The target was a deaminase with this sequence: MNVVSTTNAPAAIGPYAQGIIVNGMFYSSGQIPLTATGELVEGDIAAQTHQVFANLKAVLEAAGSSLDNVVKTTVFMKDMNDFVAMNEVYASHFGEHKPARSAVEVARLPKDVKVEIEVIAVVK

The starting binder was a nanobody, numbered sequentially along its chain: QLQLVESGGGLVQAGGSLRLSCTASGSTRYPGWFRQGPGKEREFVAYISSTDGKAYYADSVKGRFTISRDNAKNTLYLQMNSLKSEDTAVYYCAASSPSNPLHIVWGKGTRVTVSS

Structure prediction before any mutation:
């Protein structure tokens, strides 16, 4: 079991890793719209989703993987009324690749962000 | 349906500047710029909110690139300053329309080559 760590995504400040590799599979922590230096992106759902994808790309790269190798996403949303807008940004990052997905509305997210995403990916 | 046409790409020396334009045939949702460098995955560059006009940038371009839009012309701009060789890429604008928001429309792209 290998711990994944990079300075190109928000630091893991707490009892968790940015991601874990085991049996050729990568499991990310949930990524929220913080910059690599820990600053909150205060923008709308589209701005926040773009930053989440920047963080996901960084941890995937550190794991030797990529967005094209993602097999499952889990999307946590503060407000499901943002779903179409979140989905437009999500689609722009994945292109033609279509991982399995769950999307749910939650009562509250860390730092009151609008979106959090975690991924499972194959390591090549 | 919605069409996007980029222009303004070209060859420029490192440290130079270019301004890219993207003209849309109609109203757009969540317009932004992406780029794809040689042998690399497509990456996000910049987004500008239609609601409040705030801009968001990838870390690699912050402070050097500025996104803006002219709503009267349905045109999105990307001002690129202090260009580096790693900015060499095909630059794409992307958006959806209000009538088909789940379908992302891409322009054909405009090539930017930064030589040193």

Every structure and binding effect described here was computed, and none was measured.

## Candidate 1: S49Y

In silico, S49Y sharply lowered affinity compared with the reference, meaning the best design so far, which was initially the starting nanobody. S49, in the binder's CDR2 loop, had hydrogen-bonded to D44 in a target loop. With tyrosine there, no reliable binding pose emerged. Tyrosine also carries a hydroxyl, but probably held it too far out and crowded the site.

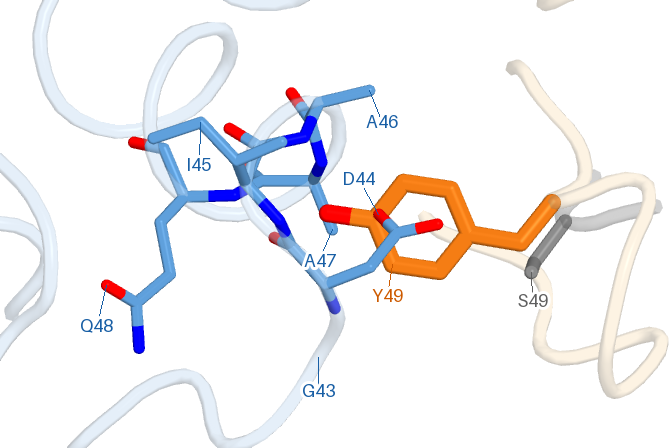
S49Y laid onto the reference pose, with the old side chain gray, the new one orange, and target residues including D44, A46 and A47 blue. Each close-up shows one of several predicted models, with close polar atoms joined by dashes; the description keeps to bonds found in a majority of the models.

## Candidate 2: Y56L

The predicted binding outlook for Y56L was about neutral, so the reference stayed. Y56, at the far end of CDR2, had rested against target V41 and A47. Leucine kept those contacts and also reached target H50, suggesting that this patch needed a nonpolar partner but not necessarily a ring.

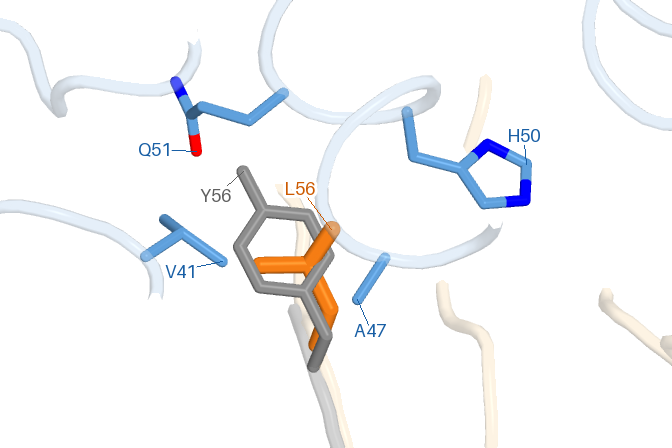
Y56L beside target V41, A47, H50 and Q51.

## Candidate 3: Y47D and P101D

When introduced together, Y47D and P101D were predicted to impair binding severely, and both were dropped. Binder Y47 had hydrogen-bonded to target D44 while lying against D44, A46, A47 and H50. P101, in CDR3, had touched target V84. The variant could not be placed with confidence. Trading a broad ring for a negative charge near D44 was a plausible cause, although the edits were not tested separately.

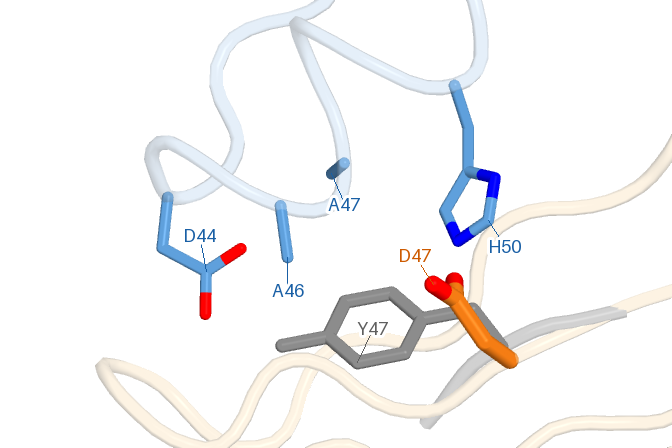
Y47D superimposed on the reference pose, with target D44, A46, A47 and H50.

## Candidate 4: Y47N and I104R

With Y47N and I104R, the modelled interaction was strongly disfavoured, leaving the reference in place. No convincing complex formed. Asparagine is uncharged, but it is too small to cover the surface that tyrosine had covered around target D44 and H50. In CDR3, arginine replaced an isoleucine that had leaned on target E88, and any attraction between their opposite charges did not rescue the pair of edits.

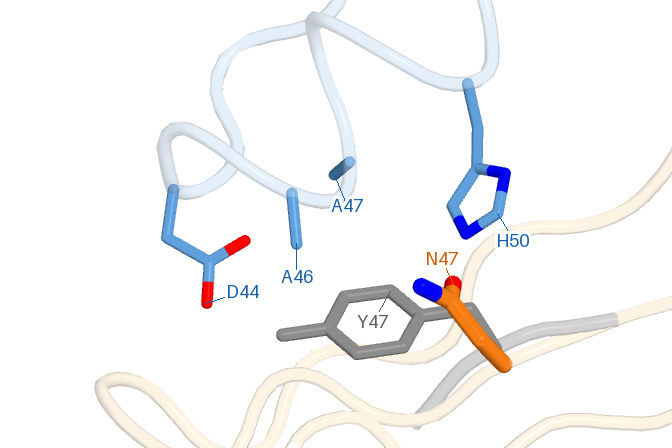
Y47N laid onto the reference pose near target D44, A46, A47 and H50.

## Candidate 5: P101R

By computation, P101R left affinity about where it was, and it was not adopted. Arginine preserved proline's contact with target V84 and added a salt bridge to target E88, while binder S96 also settled against E88. The new charge pair may have brought little because the costs of shedding water and ordering a flexible side chain offset the attraction.

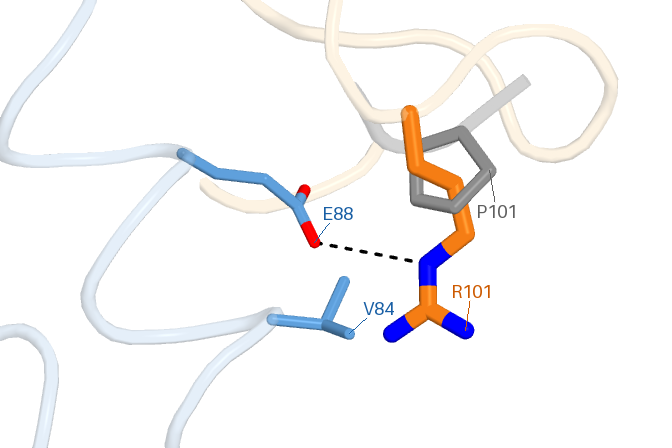
P101R with target V84 and E88.

## Candidate 6: S49T and I104F

The computed outlook for S49T with I104F was strongly negative, and neither was kept. Binder S49 had hydrogen-bonded to target D44 and binder I104 had touched target E88, but the variant had no dependable pose. Both edits preserved the general chemistry while adding bulk, so a tight fit at either site could have been responsible.

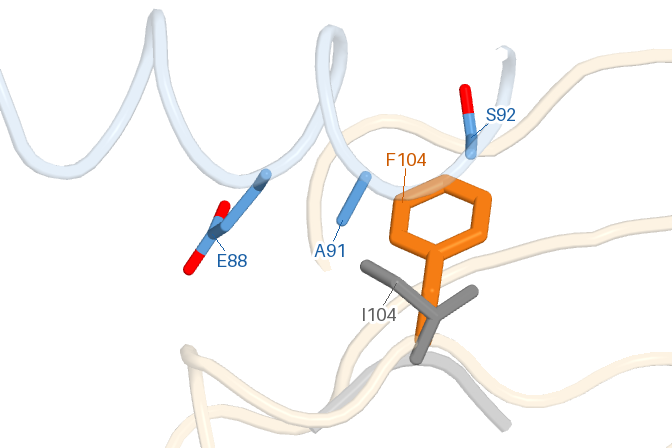
I104F near target E88, A91 and S92.

## Candidate 7: R29I

Introduced alone, R29I was predicted to weaken binding greatly, so arginine stayed. R29, in the binder's CDR1 loop, had formed a salt bridge with E88 on a target helix. Isoleucine has neither the charge nor the reach for that interaction, which probably explained why the binder no longer found a clear position on the target.

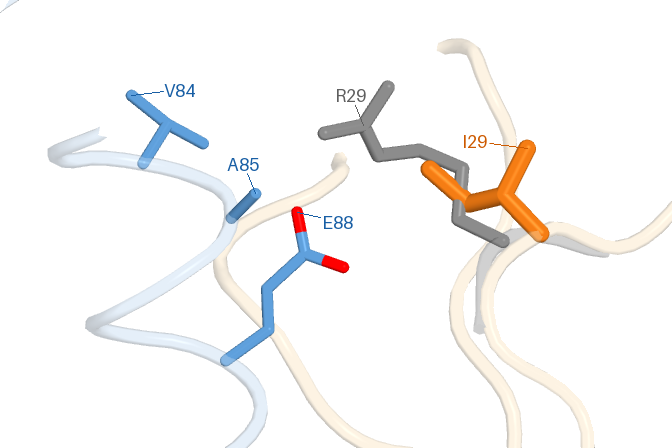
R29I overlaid on the reference pose, with target V84, A85 and E88.

## Candidate 8: L102G

Under L102G, the modelled interaction was favoured, and this candidate became the reference. Leucine had pressed against target N87, whereas glycine made a backbone hydrogen bond to target E88. The neighbouring binder residue P101 lost its contact with target V84. Glycine permits backbone shapes that other residues resist, so it may have let CDR3 settle more comfortably against the helix.

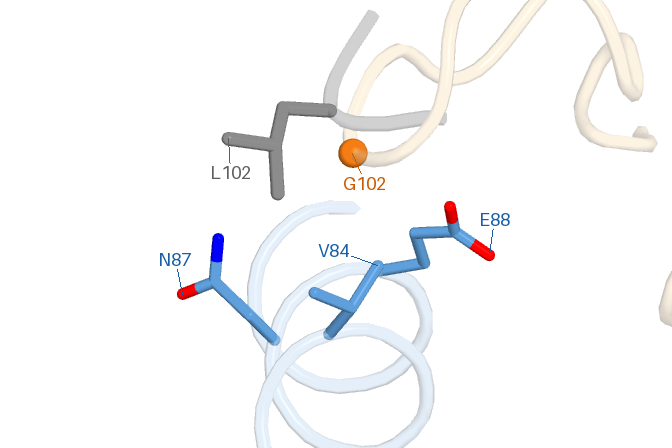
L102G alongside target V84, N87 and E88.

## Candidate 9: I104M

In silico, I104M made little difference to affinity, and the reference kept isoleucine. Methionine lay against target E88 just as isoleucine had. Glutamate has a short hydrocarbon stem beneath its charged tip, and either nonpolar side chain could plausibly rest there.

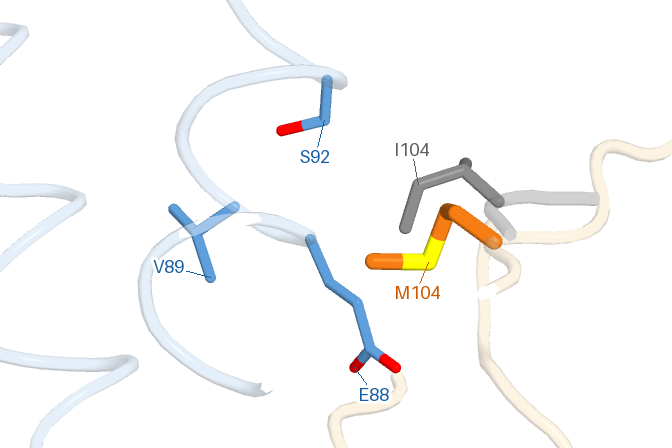
I104M with target E88, V89 and S92.

## Candidate 10: G102T and I104L

For G102T with I104L, the predicted outlook was much poorer, and both were set aside. The reference had met target E88 through the backbone of G102 and the side chain of I104, while the variant's placement was uncertain. Branched threonine may have restricted the loop, or leucine may have fitted less well than isoleucine and methionine. This pairing could not distinguish those possibilities.

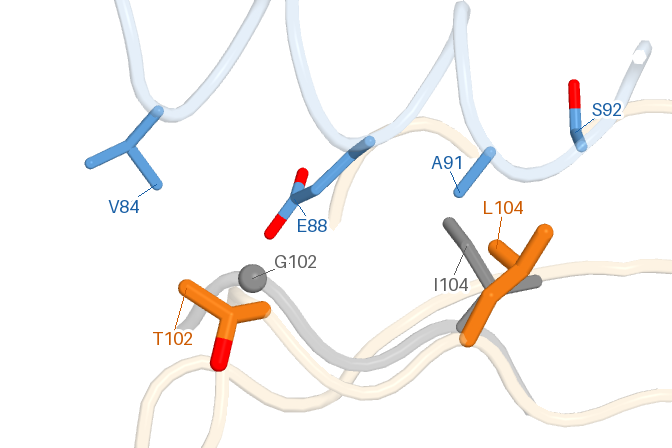
G102T and I104L near target V84, E88, A91 and S92.

## Candidate 11: Y56K and I104Y

Added to the reference, Y56K and I104Y badly impaired predicted binding and were discarded. Binder Y56 had been touching target V41, G43 and A47, with binder I104 against target E88. No trustworthy pose remained. Lysine brought a charge to a largely nonpolar patch, and tyrosine brought a bulky ring to position 104, either of which might have disrupted the fit.

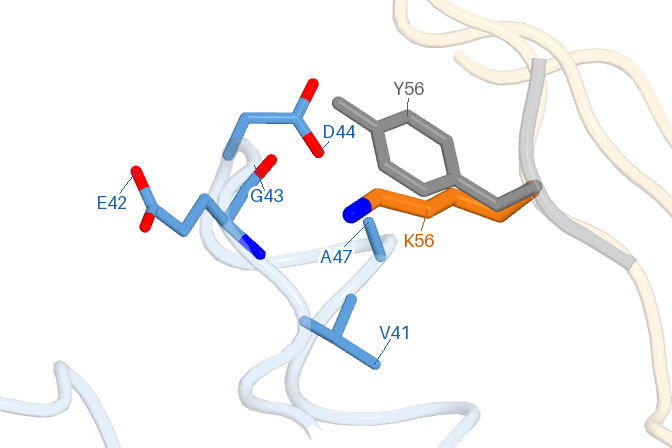
Y56K laid onto the reference pose, with target residues including V41, G43 and A47.

## Candidate 12: S96Y

With S96Y, the computed interaction was heavily disfavoured, so serine was retained. S96, near the start of CDR3, had hydrogen-bonded to target E88. The tyrosine variant gave no well-defined complex. As at binder position 49, a large ring apparently could not stand in for a small side chain making a close polar contact.

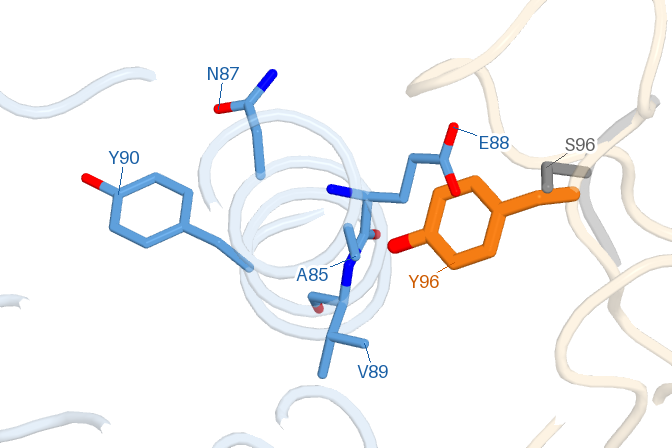
S96Y superimposed on the reference pose near target residues including A85, E88 and V89.

## Candidate 13: P31M and H103K

In the model, P31M and H103K together raised affinity, and both joined L102G in the new reference. Position 31 had no persistent target contact before or after. Binder H103 had only grazed target E88, and lysine made no lasting contact.

The interface changed elsewhere. Binder Y30 left target A46 and A85 to lie against H50 and V89, gaining a hydrogen bond to H50, while binder G102 lost its backbone bond to target E88. Removing the adjacent proline may have freed Y30 to move, but neither edit could be credited alone.

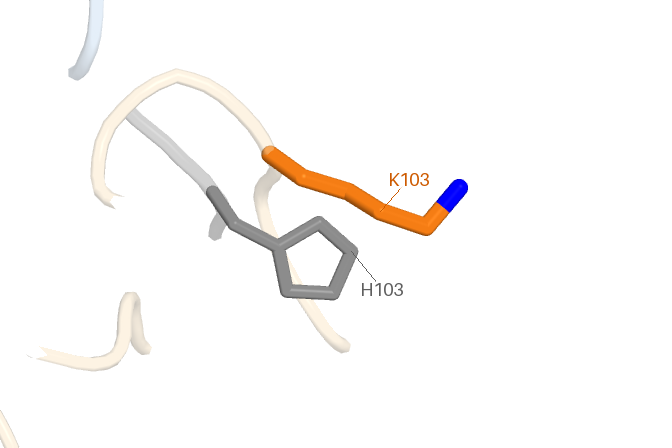
H103K, with no target residue close enough to be drawn.

## Candidate 14: Y56F and G102D

The predicted outlook for Y56F with G102D was positive, and both were carried into the reference. Phenylalanine kept tyrosine's contacts with target V41, A47, H50 and Q51, giving up the hydrogen bond to Q51. Binder G102, which by then only brushed target N87 and A91, became an aspartate that hydrogen-bonded to N87.

An asparagine amide is a natural donor for a carboxylate, so that bond may have helped, while the hydroxyl at position 56 again seemed dispensable. How the gain divided between the edits was unresolved.

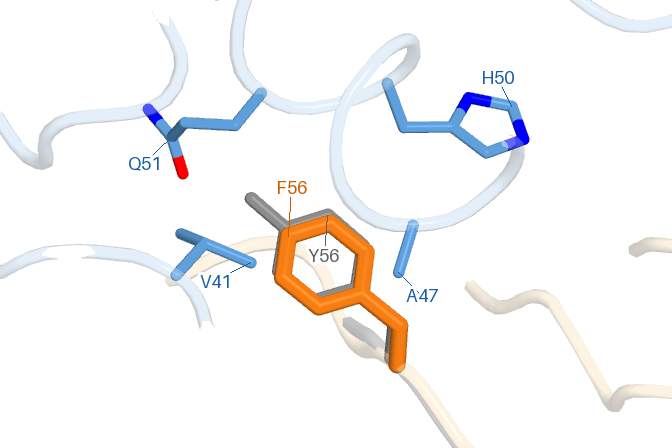
Y56F beside target V41, A47, H50 and Q51.

## Candidate 15: M31P and F56Y

When M31P and F56Y restored the starting residues at those sites, predicted binding fell steeply, and the reference was unchanged. Binder M31 had made no steady target contact, whereas F56 had covered target V41, A47, H50 and Q51. The variant lacked a reliable pose. Proline may have constrained CDR1 again, but both restored residues had been tolerated earlier, suggesting that their effects depended on the other edits present.

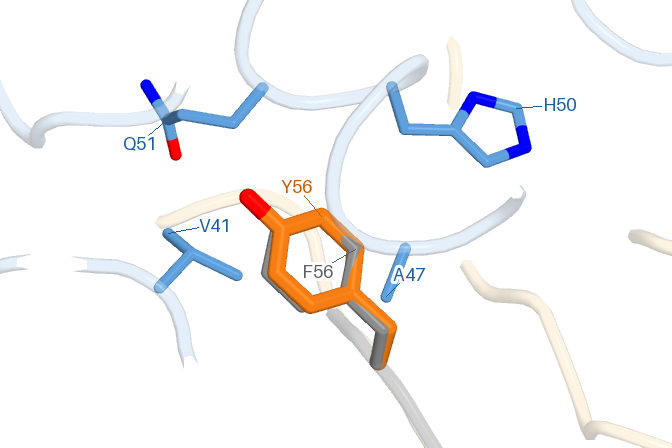
F56Y overlaid on the reference pose, with target V41, A47, H50 and Q51.

## Candidate 16: R29F and S96N

Under R29F and S96N, the interaction was expected to be far weaker, and neither edit went forward. Both original binder residues had lain against target E88, with R29 forming a salt bridge and S96 a hydrogen bond. The variant could not be positioned confidently. Phenylalanine removed the positive charge and asparagine altered the hydrogen-bonding geometry, so the pair probably undermined the hold on E88.

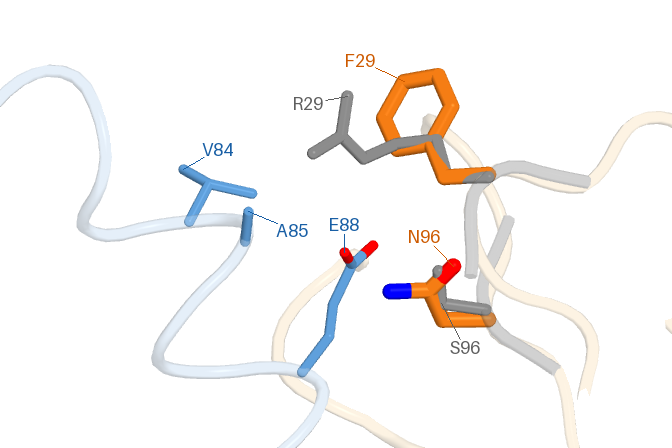
R29F and S96N laid onto the reference pose near target V84, A85 and E88.

## Candidate 17: R29K

In silico, R29K lowered affinity by a large margin, and the reference kept arginine. Lysine still formed a salt bridge with target E88, but lacked arginine's close packing against it. The contacts did not fully explain so large a loss. Arginine's flat, broad tip may have supplied a fit that positive charge alone could not.

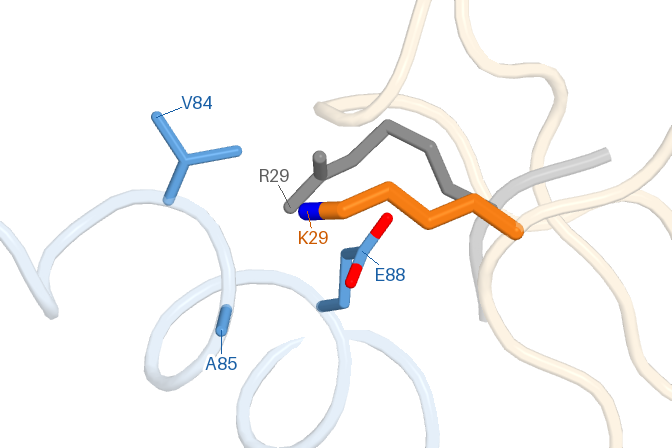
R29K with target V84, A85 and E88.

## What the target favoured

The best design carried P31M, Y56F, L102D (by way of glycine) and H103K, and was predicted to bind far better than the starting nanobody, with a confidently modelled interface.

Its sequence was: QLQLVESGGGLVQAGGSLRLSCTASGSTRYMGWFRQGPGKEREFVAYISSTDGKAFYADSVKGRFTISRDNAKNTLYLQMNSLKSEDTAVYYCAASSPSNPDKIVWGKGTRVTVSS

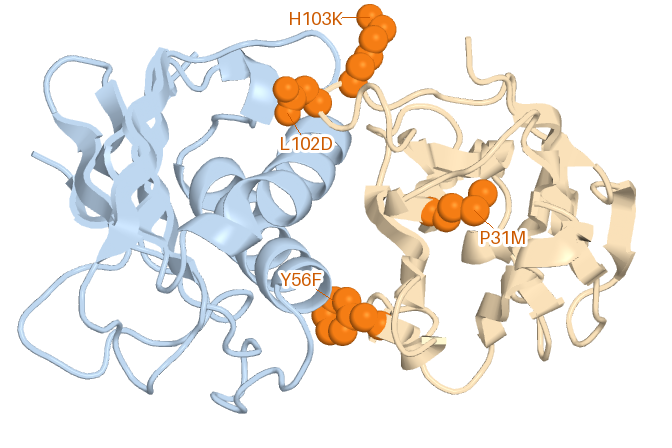
The whole final complex, with the target pale blue, the binder pale orange, and side chains that differ from the start as orange spheres.

The predictions favoured a binder that surrounded target E88. That meant arginine at binder position 29 for a closely packed salt bridge, a small serine at 96 for a hydrogen bond, and isoleucine or methionine at 104. Along the same target helix, binder D102 bonded to N87, and position 101 accepted proline or arginine against V84. Binder F34 and W106 rested on target S92, though neither was varied.

Around target D44 and H50, the favoured arrangement had binder Y47 and S49 hydrogen-bonding to D44, and binder Y30 bonding to H50. Position 56 suited a largely nonpolar side chain against target V41 and A47, with phenylalanine in the best design. Binder M31 and K103 helped as a pair, apparently indirectly.

The predictions argued against replacing R29, even with lysine, and against putting tyrosine in place of either interface serine. Small polar residues at 47, lysine at 56, and aromatic or charged residues at 104 also looked worth avoiding, although those warnings came only from paired edits.